# Shaping a nanobody to a helical site on an Acidianus DUF7347 protein

A tyrosine stands among the charged and aliphatic side chains of a helical surface on the target, a DUF7347 domain-containing protein from Acidianus. Its ring offers a flat face for packing and its hydroxyl a partner for hydrogen bonds. The binder is a nanobody of 114 residues, with three binding loops, CDR1, CDR2 and CDR3. Nothing here rests on measured binding; all structures and effects are predicted.

Target sequence: MYENVMKSLVKENGFKEYSRDLLMDLNRIIKDKTRKNILIYLKNKGKAAYSEILRDMKLSTGKLNYHLKILELLIEKEGEYYKLNEKGNNSLV

Starting nanobody: QVQLVESGGGLVQVGGSLRLSCVVSGSDIAGNIMGWYRQAPGKRREMVADIFPLGRTSYAGSVKGRFTISRDNAKKTSYLQMNNVKPEDTGVYYCRLEGEESYWGQGTQVTVSS

The two are predicted to dock like this:
């Protein structure tokens, strides 16, 4: 279920692999309605500029900035565009 | 309403240690970034440390290796462990709950004496 995602995150970011609280926190990240919609939007679009996300998701700058910070482990920036990284694509299963 | 209350500030000698606590009421904290900021007299408020929902931490260069941020989501609390403190660490320390909106505490004074 989330175990392989957790091992990948621990390897890349130094999280302890033994914490069930970490699994709960990852679930909160991907379960939030706004963050899930952003991930799906990026998956369907391939990549998007900040302004496109802001407009199409109808978010304020404060809200989008916060959610993008939280999503940093699942997205990457290519120039001025945001896109899912490999982990972000895997989280949408 | 969301409220943040810092505690643990006070007088500490150079090279000493101090632990700050920030208790949040009116919200859980599990999905939020918790932060500690500080402001010295005559200076702008600066970031000291952040801790993300998954436990990743980030530190200002001036405190890296000396300060440790942590969180206890069950207790709705964030901690800042300050070790090997220096005179430049003197200031008012503010806790931040960062979400779609940000909330701040009222601050706790830390004074480092020689």
């Amino acid at each position: 279920m989330y175990e392989n995602v957790m091992k990948s995150l621990v390897k890349e970011n130094g999280f302890k692999e033994y914490s069930r609280d970490l699994l709960m926190d990852l679930n909160r990240i991907i379960k939030d309605k706004t963050r899930k919609n952003i991930l799906i939007y990026l998956k369907n679009k391939g990549k998007a500029a900040y302004s496109e996300i802001l407009r199409d998701m109808k978010l304020s700058t404060g809200k989008l900035n916060y959610h993008l910070k939280i999503l940093e482990l699942l997205i990457e920036k290519e120039g001025e565009y945001y896109k899912l990284n490999e982990k972000g694509n895997n989280s949408l299963v | 309403q969301v409220q943040l209350v810092e505690s643990g500030g006070g007088l500490v000698q150079v090279g000493g240690s101090l632990r700050l606590s920030c208790v949040v009421s009116g919200s859980d904290i599990a999905g939020n970034i918790m932060g500690w900021y500080r402001q010295a007299p005559g200076k702008r408020r600066e970031m000291v440390a952040d801790i993300f929902p998954l436990g990743r931490t980030s530190y200002a260069g001036s405190v890296k290796g000396r300060f440790t941020i942590s969180r206890d989501n069950a207790k709705k609390t964030s901690y800042l462990q300050m070790n090997n403190v220096k005179p430049e660490d003197t200031g008012v320390y503010y806790c931040r709950l960062e979400g779609e909106e940000s909330y701040w505490g009222q601050g706790t004074q830390v004074t480092v004496s020689s």

Residues are numbered sequentially along each chain, not by an antibody scheme. The tyrosine is target Y66. In the starting model, the binder's CDR1 meets it along with target R28, K69 and I70. CDR2 covers a largely nonpolar patch around target L22, L26 and I29 and reaches E72, while CDR3 lies against target K63, Y66, H67 and K69.

All mutations are in the binder. Each mutant is made from and compared with the working design, the most favorable sequence up to that point, initially the starting nanobody.

## The loops along the tyrosine's helix and the nonpolar patch

The first mutant, G99L, replaces a CDR3 glycine that only grazes target Y66. The predicted outcome for engagement of the target is a loss. The model cannot place this mutant reliably, so there are no new contacts to read. Glycine permits backbone shapes that other residues resist, and the loop may depend on that freedom.

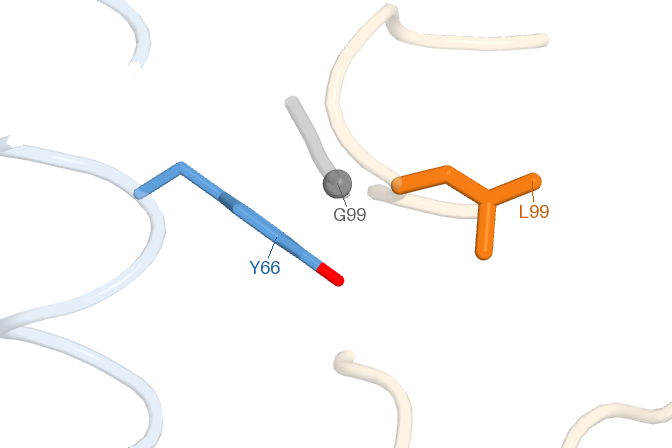
G99L beside target Y66, with the old side chain in gray, the new one in orange and target residues in blue. The close-ups each come from a single predicted structure, whose polar contacts are dashed; some don't hold up in repeat predictions, and the text doesn't count them.

L54F changes the CDR2 leucine that rests against target L22, D25, L26 and I29. As a result, predicted affinity is neither gained nor lost to any clear degree, and the leucine stays. The binder shifts so that the new ring lies against target D25, R28 and I29, while binder A30 leaves target R28 and binder F52 leaves target E72. The patch seems to accept a larger nonpolar group by trading some contacts for others.

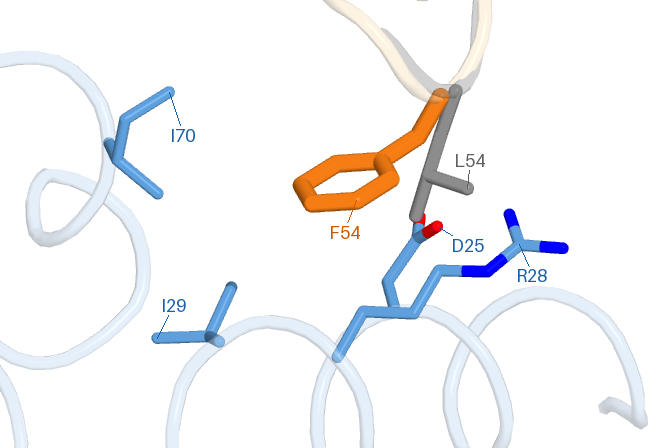
L54F with target D25, R28, I29 and I70, the old binder laid onto the new pose.

E98Q alters a CDR3 glutamate that lies along target K69 and forms a salt bridge with it. Once it is introduced, the nanobody is predicted to become a weaker binder, and its position on the target is uncertain. Glutamine has nearly the shape of glutamate but no charge, which suggests that the attraction to the lysine is what counts.

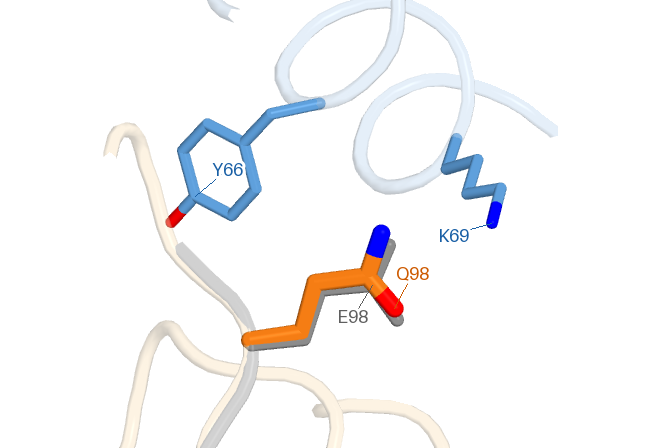
E98Q near target Y66 and K69.

P53W exchanges the CDR2 proline that sits against target I70. This mutant behaves in the calculations as a compromised binder, with no dependable binding geometry. Proline is compact and restrains the backbone, so tryptophan may both loosen the loop and crowd the target's helices.

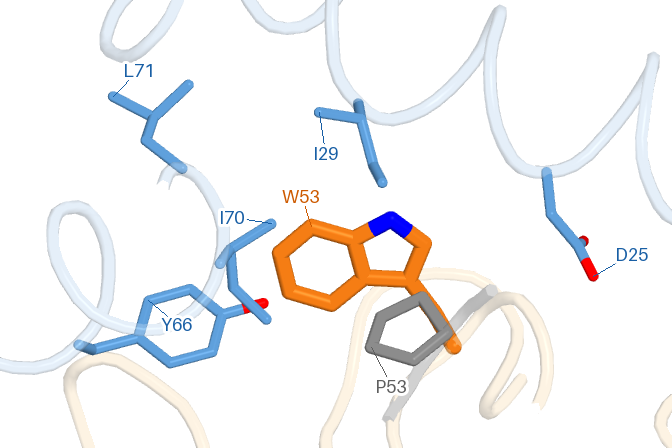
P53W among target D25, I29, Y66, I70 and L71, the mutant laid onto the earlier design's pose.

I33R puts arginine in place of the CDR1 isoleucine that contacts target K69 and I70. The binder is now expected to bind the target less readily. No trustworthy arrangement emerges, but a likely difficulty is that a nonpolar contact gives way to a positive charge beside the target's lysine.

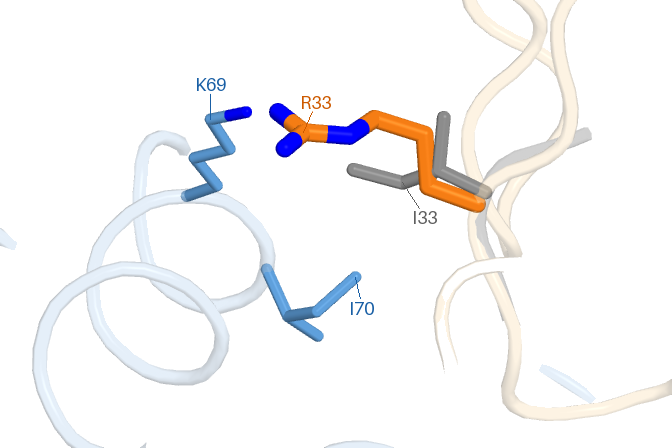
I33R by target K69 and I70, the mutant laid onto the earlier design's pose.

I33L swaps the same isoleucine, still against target K69 and I70, for its isomer. The calculations indicate that this disfavors complex formation, and the binder's placement is again unresolved. Charge therefore cannot be the whole story at this position. Isoleucine branches closer to the backbone than leucine does, and that shape may be what fits. The starting sequence remains the working design.

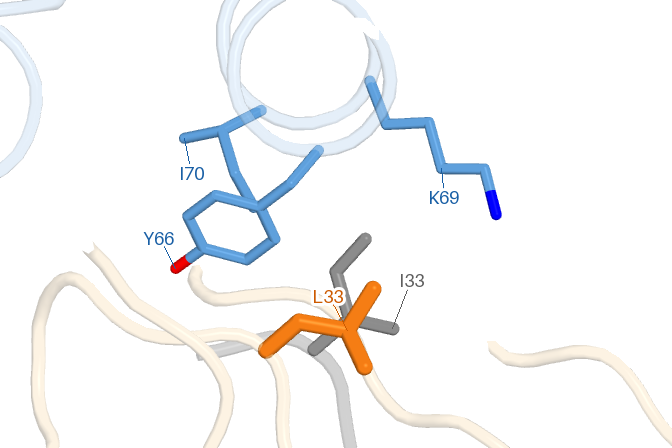
I33L with target Y66, K69 and I70.

## The rim of the site, from F15 to R35

G55K adds a side chain at a CDR2 glycine that makes only glancing contact with target F15. The computed outcome for engagement is an improvement, and K55 enters the working design. The lysine holds no consistent contact with the target in this model, so contacts do not explain the gain. A longer-range attraction to acidic target residues is one possibility.

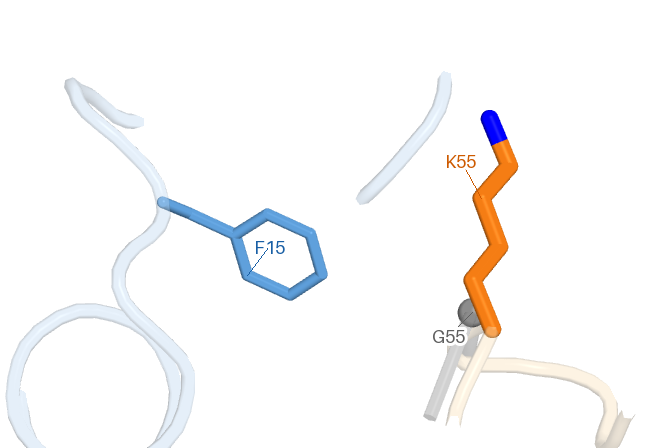
G55K near target F15.

G31L + L54K changes two loops at once. Binder G31 in CDR1 hydrogen-bonds through its backbone to target Y66, and binder L54 now rests on target D25 and I29. As a result of the pair, much predicted affinity is lost, and the model finds no convincing complex. Lysine may be a poor match for the nonpolar patch, and leucine may suit the surroundings of position 31 badly, but the two effects cannot be separated.

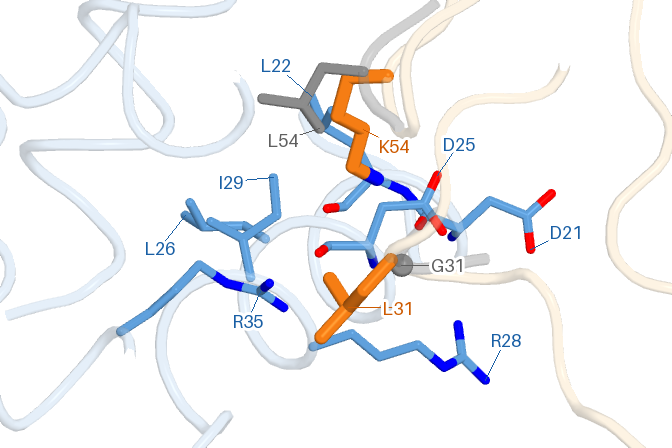
G31L + L54K with target D21, L22, D25, L26, R28, I29 and R35, the mutant laid onto the earlier design's pose.

G31D + S102D again replaces the glycine whose backbone bonds to target Y66, together with a CDR3 serine that has no persistent target contact. Once both are introduced, the nanobody is predicted to become a much tighter binder, and both are carried forward.

Binder D31 forms salt bridges with target R28 and R35, keeps the backbone bond to Y66 and adds a further hydrogen bond to it, although it also comes close to the like charge of target D32. Binder A30 exchanges its packing against target R28 for a backbone hydrogen bond, and binder D28 gives up a salt bridge to that same arginine. Binder D102 stays clear of the target. A carboxylate between two arginines is an appealing explanation, but this double mutant alone cannot assign the credit.

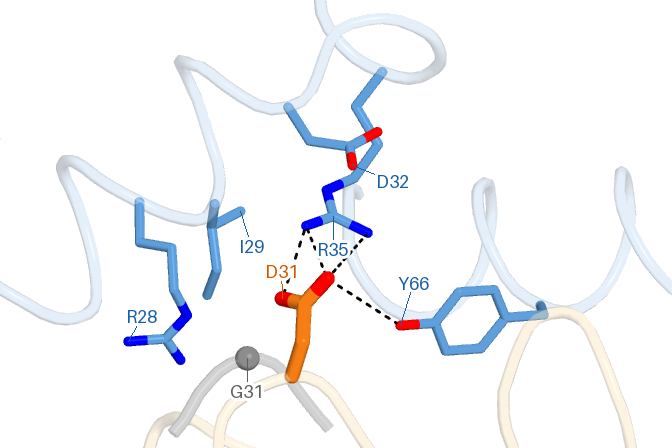
G31D among target R28, I29, D32, R35 and Y66.

## Around Y66, K69 and E72

G99V returns to the CDR3 glycine that brushes target Y66, now in the working design carrying D31, K55 and D102. This mutant behaves in the model as a severely compromised binder and cannot be positioned with confidence. Valine restricts the backbone far more than glycine does, which fits the idea that this loop needs conformational freedom.

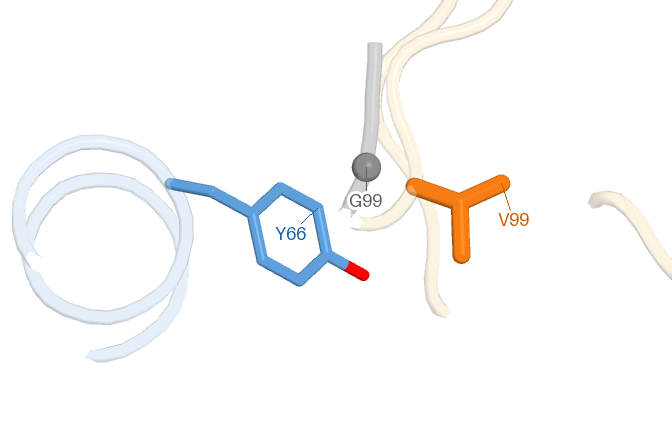
G99V beside target Y66.

F52H replaces the CDR2 phenylalanine that lies against target K69 and E72. The binder is now predicted to bind the target more readily, and H52 joins the working design. The histidine hydrogen-bonds to the backbone of target K69 and I70 and nestles against I70 and E72, while binder A30 regains its packing with target R28. The likely advantage is that an imidazole remains a flat ring yet can also satisfy polar backbone groups, as a phenyl ring cannot.

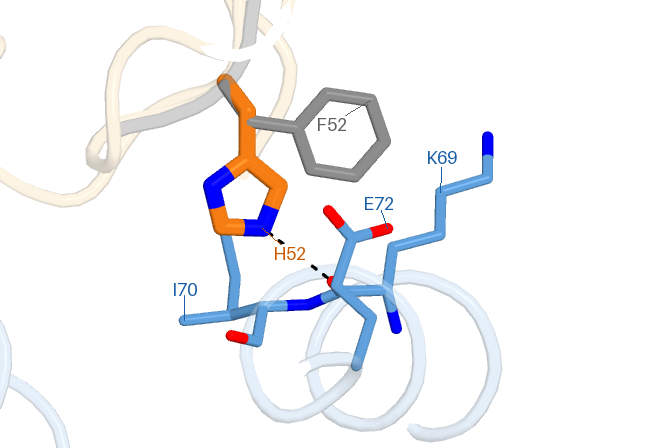
F52H with target K69, I70 and E72.

G99N offers a small polar side chain in place of the glycine at the edge of target Y66. The calculations indicate that it strongly disfavors complex formation. The asparagine does settle against Y66, and binder D31 gains packing with target R28, so the contacts do not account for the loss. The cost may lie within the loop, and added contact is evidently no guarantee of a better design.

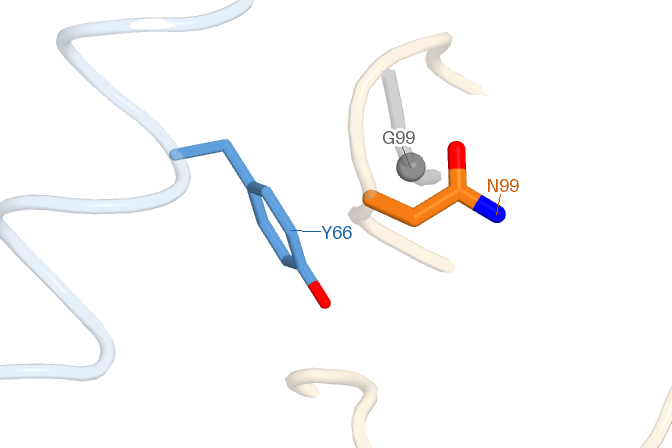
G99N beside target Y66.

R56F + E98N removes two charges. Binder R56 in CDR2 lies along target E72 and forms a salt bridge with it, and binder E98 pairs with target K69. The predicted outcome for engagement is a loss.

The phenylalanine moves to target N13 and L73, and the asparagine only skims Y66. Binder E100 gains a salt bridge to target K63 but leaves Y66, and binder A30 loses its packing with R28. A salt bridge that binder K55 makes to target D25 in the current working design also disappears. The new contacts probably fail to repay the lost charge pairs. This agrees with E98Q, but leaves the separate effect of R56F unknown.

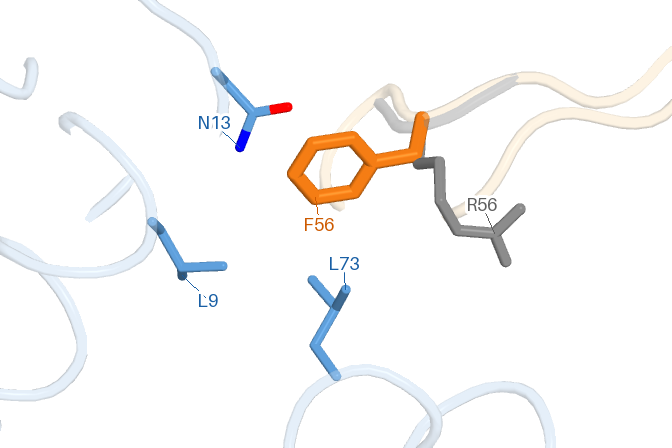
R56F with target L9, N13 and L73, the old binder laid onto the new pose.

G99F places an aromatic ring at the glycine that lightly touches target Y66. As a result, predicted affinity is lost. The ring lies against the tyrosine, but neighboring binder E100 gives up both its contact with Y66 and its hydrogen bond to target H67, touching G62 instead. Binder R56 also loses packing with target E72. Since phenylalanine costs less than the smaller asparagine, bulk alone is not the explanation; the loop seems to prefer glycine itself.

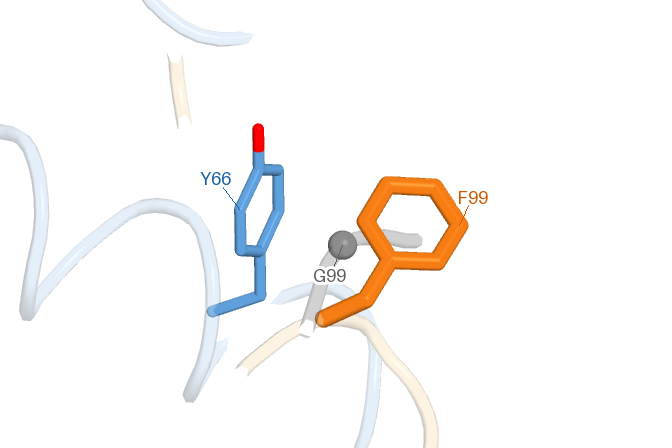
G99F beside target Y66.

## The target's arginines and the I70 surface

D31G restores glycine in place of the CDR1 aspartate that bridges target R28 and R35 and bonds through its backbone to Y66. Once it is introduced, the nanobody is predicted to become a much weaker binder. The backbone bond to Y66 survives, but the arginine salt bridges vanish, along with the hydrogen bond from binder A30 to target R28 and the bridge from binder K55 to target D25.

Because D102 is still present, this mutant isolates the aspartate at position 31 as a major contributor, probably through its pairing with the arginines. D31 stays in the working design.

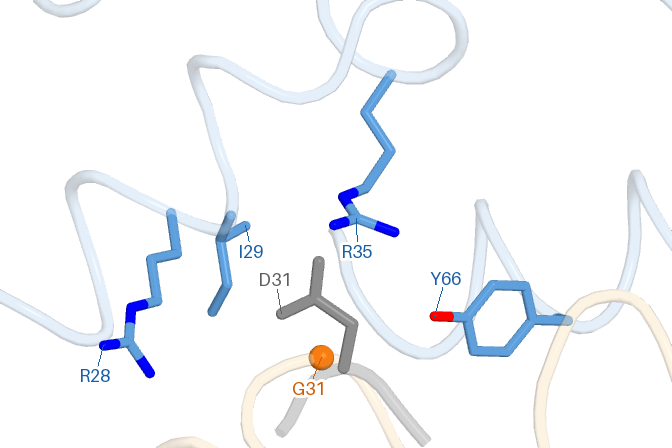
D31G with target R28, I29, R35 and Y66.

I33K + G99A changes the isoleucine against target K69 and I70 and the glycine that grazes Y66. The mutant behaves computationally as a compromised binder. The lysine reaches target E72 for a salt bridge, while the alanine remains on the fringe of Y66. Binder H52 gains contact with target L73, and binder R56 shifts its packing from E72 to N13 and L73. Binder P53 leaves target I70, and binder A30 no longer rests on R28. The new salt bridge may come at the expense of the fit around I70, although either mutation could cause the loss.

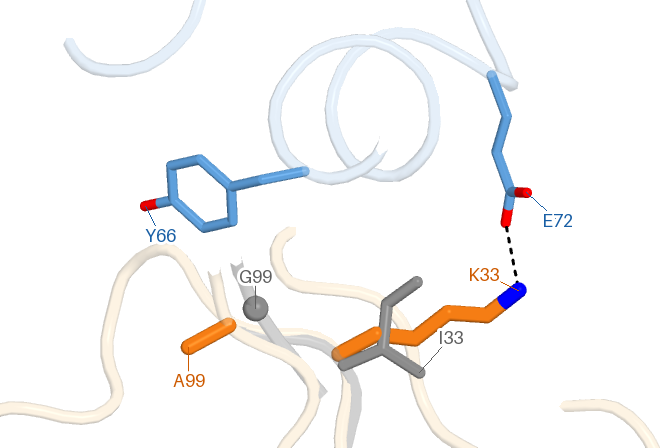
I33K + G99A with target Y66 and E72, the old binder laid onto the new pose.

H52R + R56P replaces the histidine that bonds to the backbone of target K69 and I70 and touches I70 and E72, along with the arginine paired with E72. The binder is now expected to bind the target far less readily.

Binder R52 takes over the salt bridge to E72 and lies along K69, without the histidine's backbone bonds, and binder P56 meets target F15. Binder P53 gains contact with target D25 and I29, and binder D31 with R28, but binder L54 leaves target L73 and binder K55 loses D25. Keeping a bridge to E72 is thus not enough. The missing hydrogen bonds, a loop reshaped by proline, or both may be responsible.

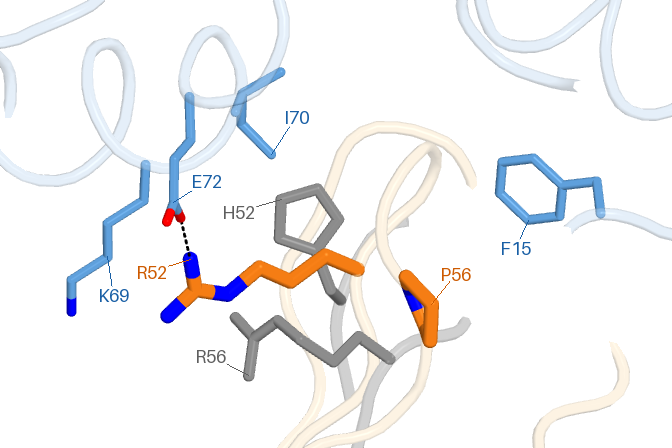
H52R + R56P with target F15, K69, I70 and E72.

P53R puts a long, charged side chain at the proline resting on target I70. The calculations indicate that it strongly disfavors complex formation, leaving no reliable picture of the complex. As with tryptophan, the likely causes are too much side chain for the space and the loss of proline's hold on the backbone.

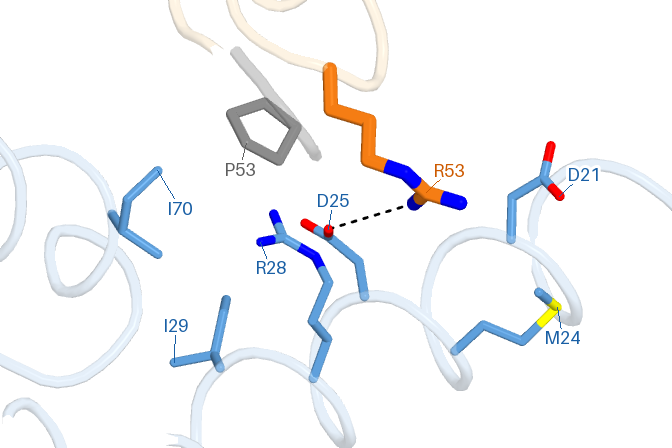
P53R among target D21, M24, D25, R28, I29 and I70, the mutant laid onto the earlier design's pose.

## The assembled interface

The best design overall carries G31D + F52H + G55K + S102D. It is predicted to bind far better than the starting nanobody, and its interface is modelled with confidence.

Final nanobody: QVQLVESGGGLVQVGGSLRLSCVVSGSDIADNIMGWYRQAPGKRREMVADIHPLKRTSYAGSVKGRFTISRDNAKKTSYLQMNNVKPEDTGVYYCRLEGEEDYWGQGTQVTVSS

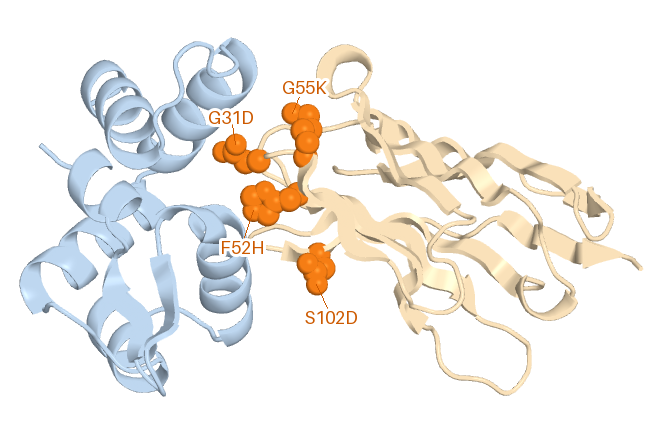
The whole final complex, with the target in pale blue, the binder in pale orange and the side chains that differ from the start as orange spheres.

## What this target wants from a binder

The predictions favor a snug nonpolar center surrounded by matched charges. At the center, binder I33 and P53 cover target I70, and no tested replacement for either does as well. Binder L54 covers target L22, L26, I29 and L73, where phenylalanine is tolerated in the starting design but brings no gain. Position 52 favors histidine, a ring that can also bond to the backbone of target K69 and I70.

Around that center, the predictions favor aspartate at binder position 31, facing target R28 and R35, and glutamate at 98, facing target K69. Lysine at 55 is also favored and pairs with target D25 in the final model. Binder R56 pairs with target E72, and binder E100 lies against target K63, Y66 and H67, though neither was changed on its own. D102 has no demonstrated role.

The predictions argue against replacing binder G99, even with a side chain that reaches target Y66, against long or bulky residues at 53, and against positive charge at 33. They also disfavor removing the acids at 31 and 98, or accepting a new contact that displaces the ones already in place.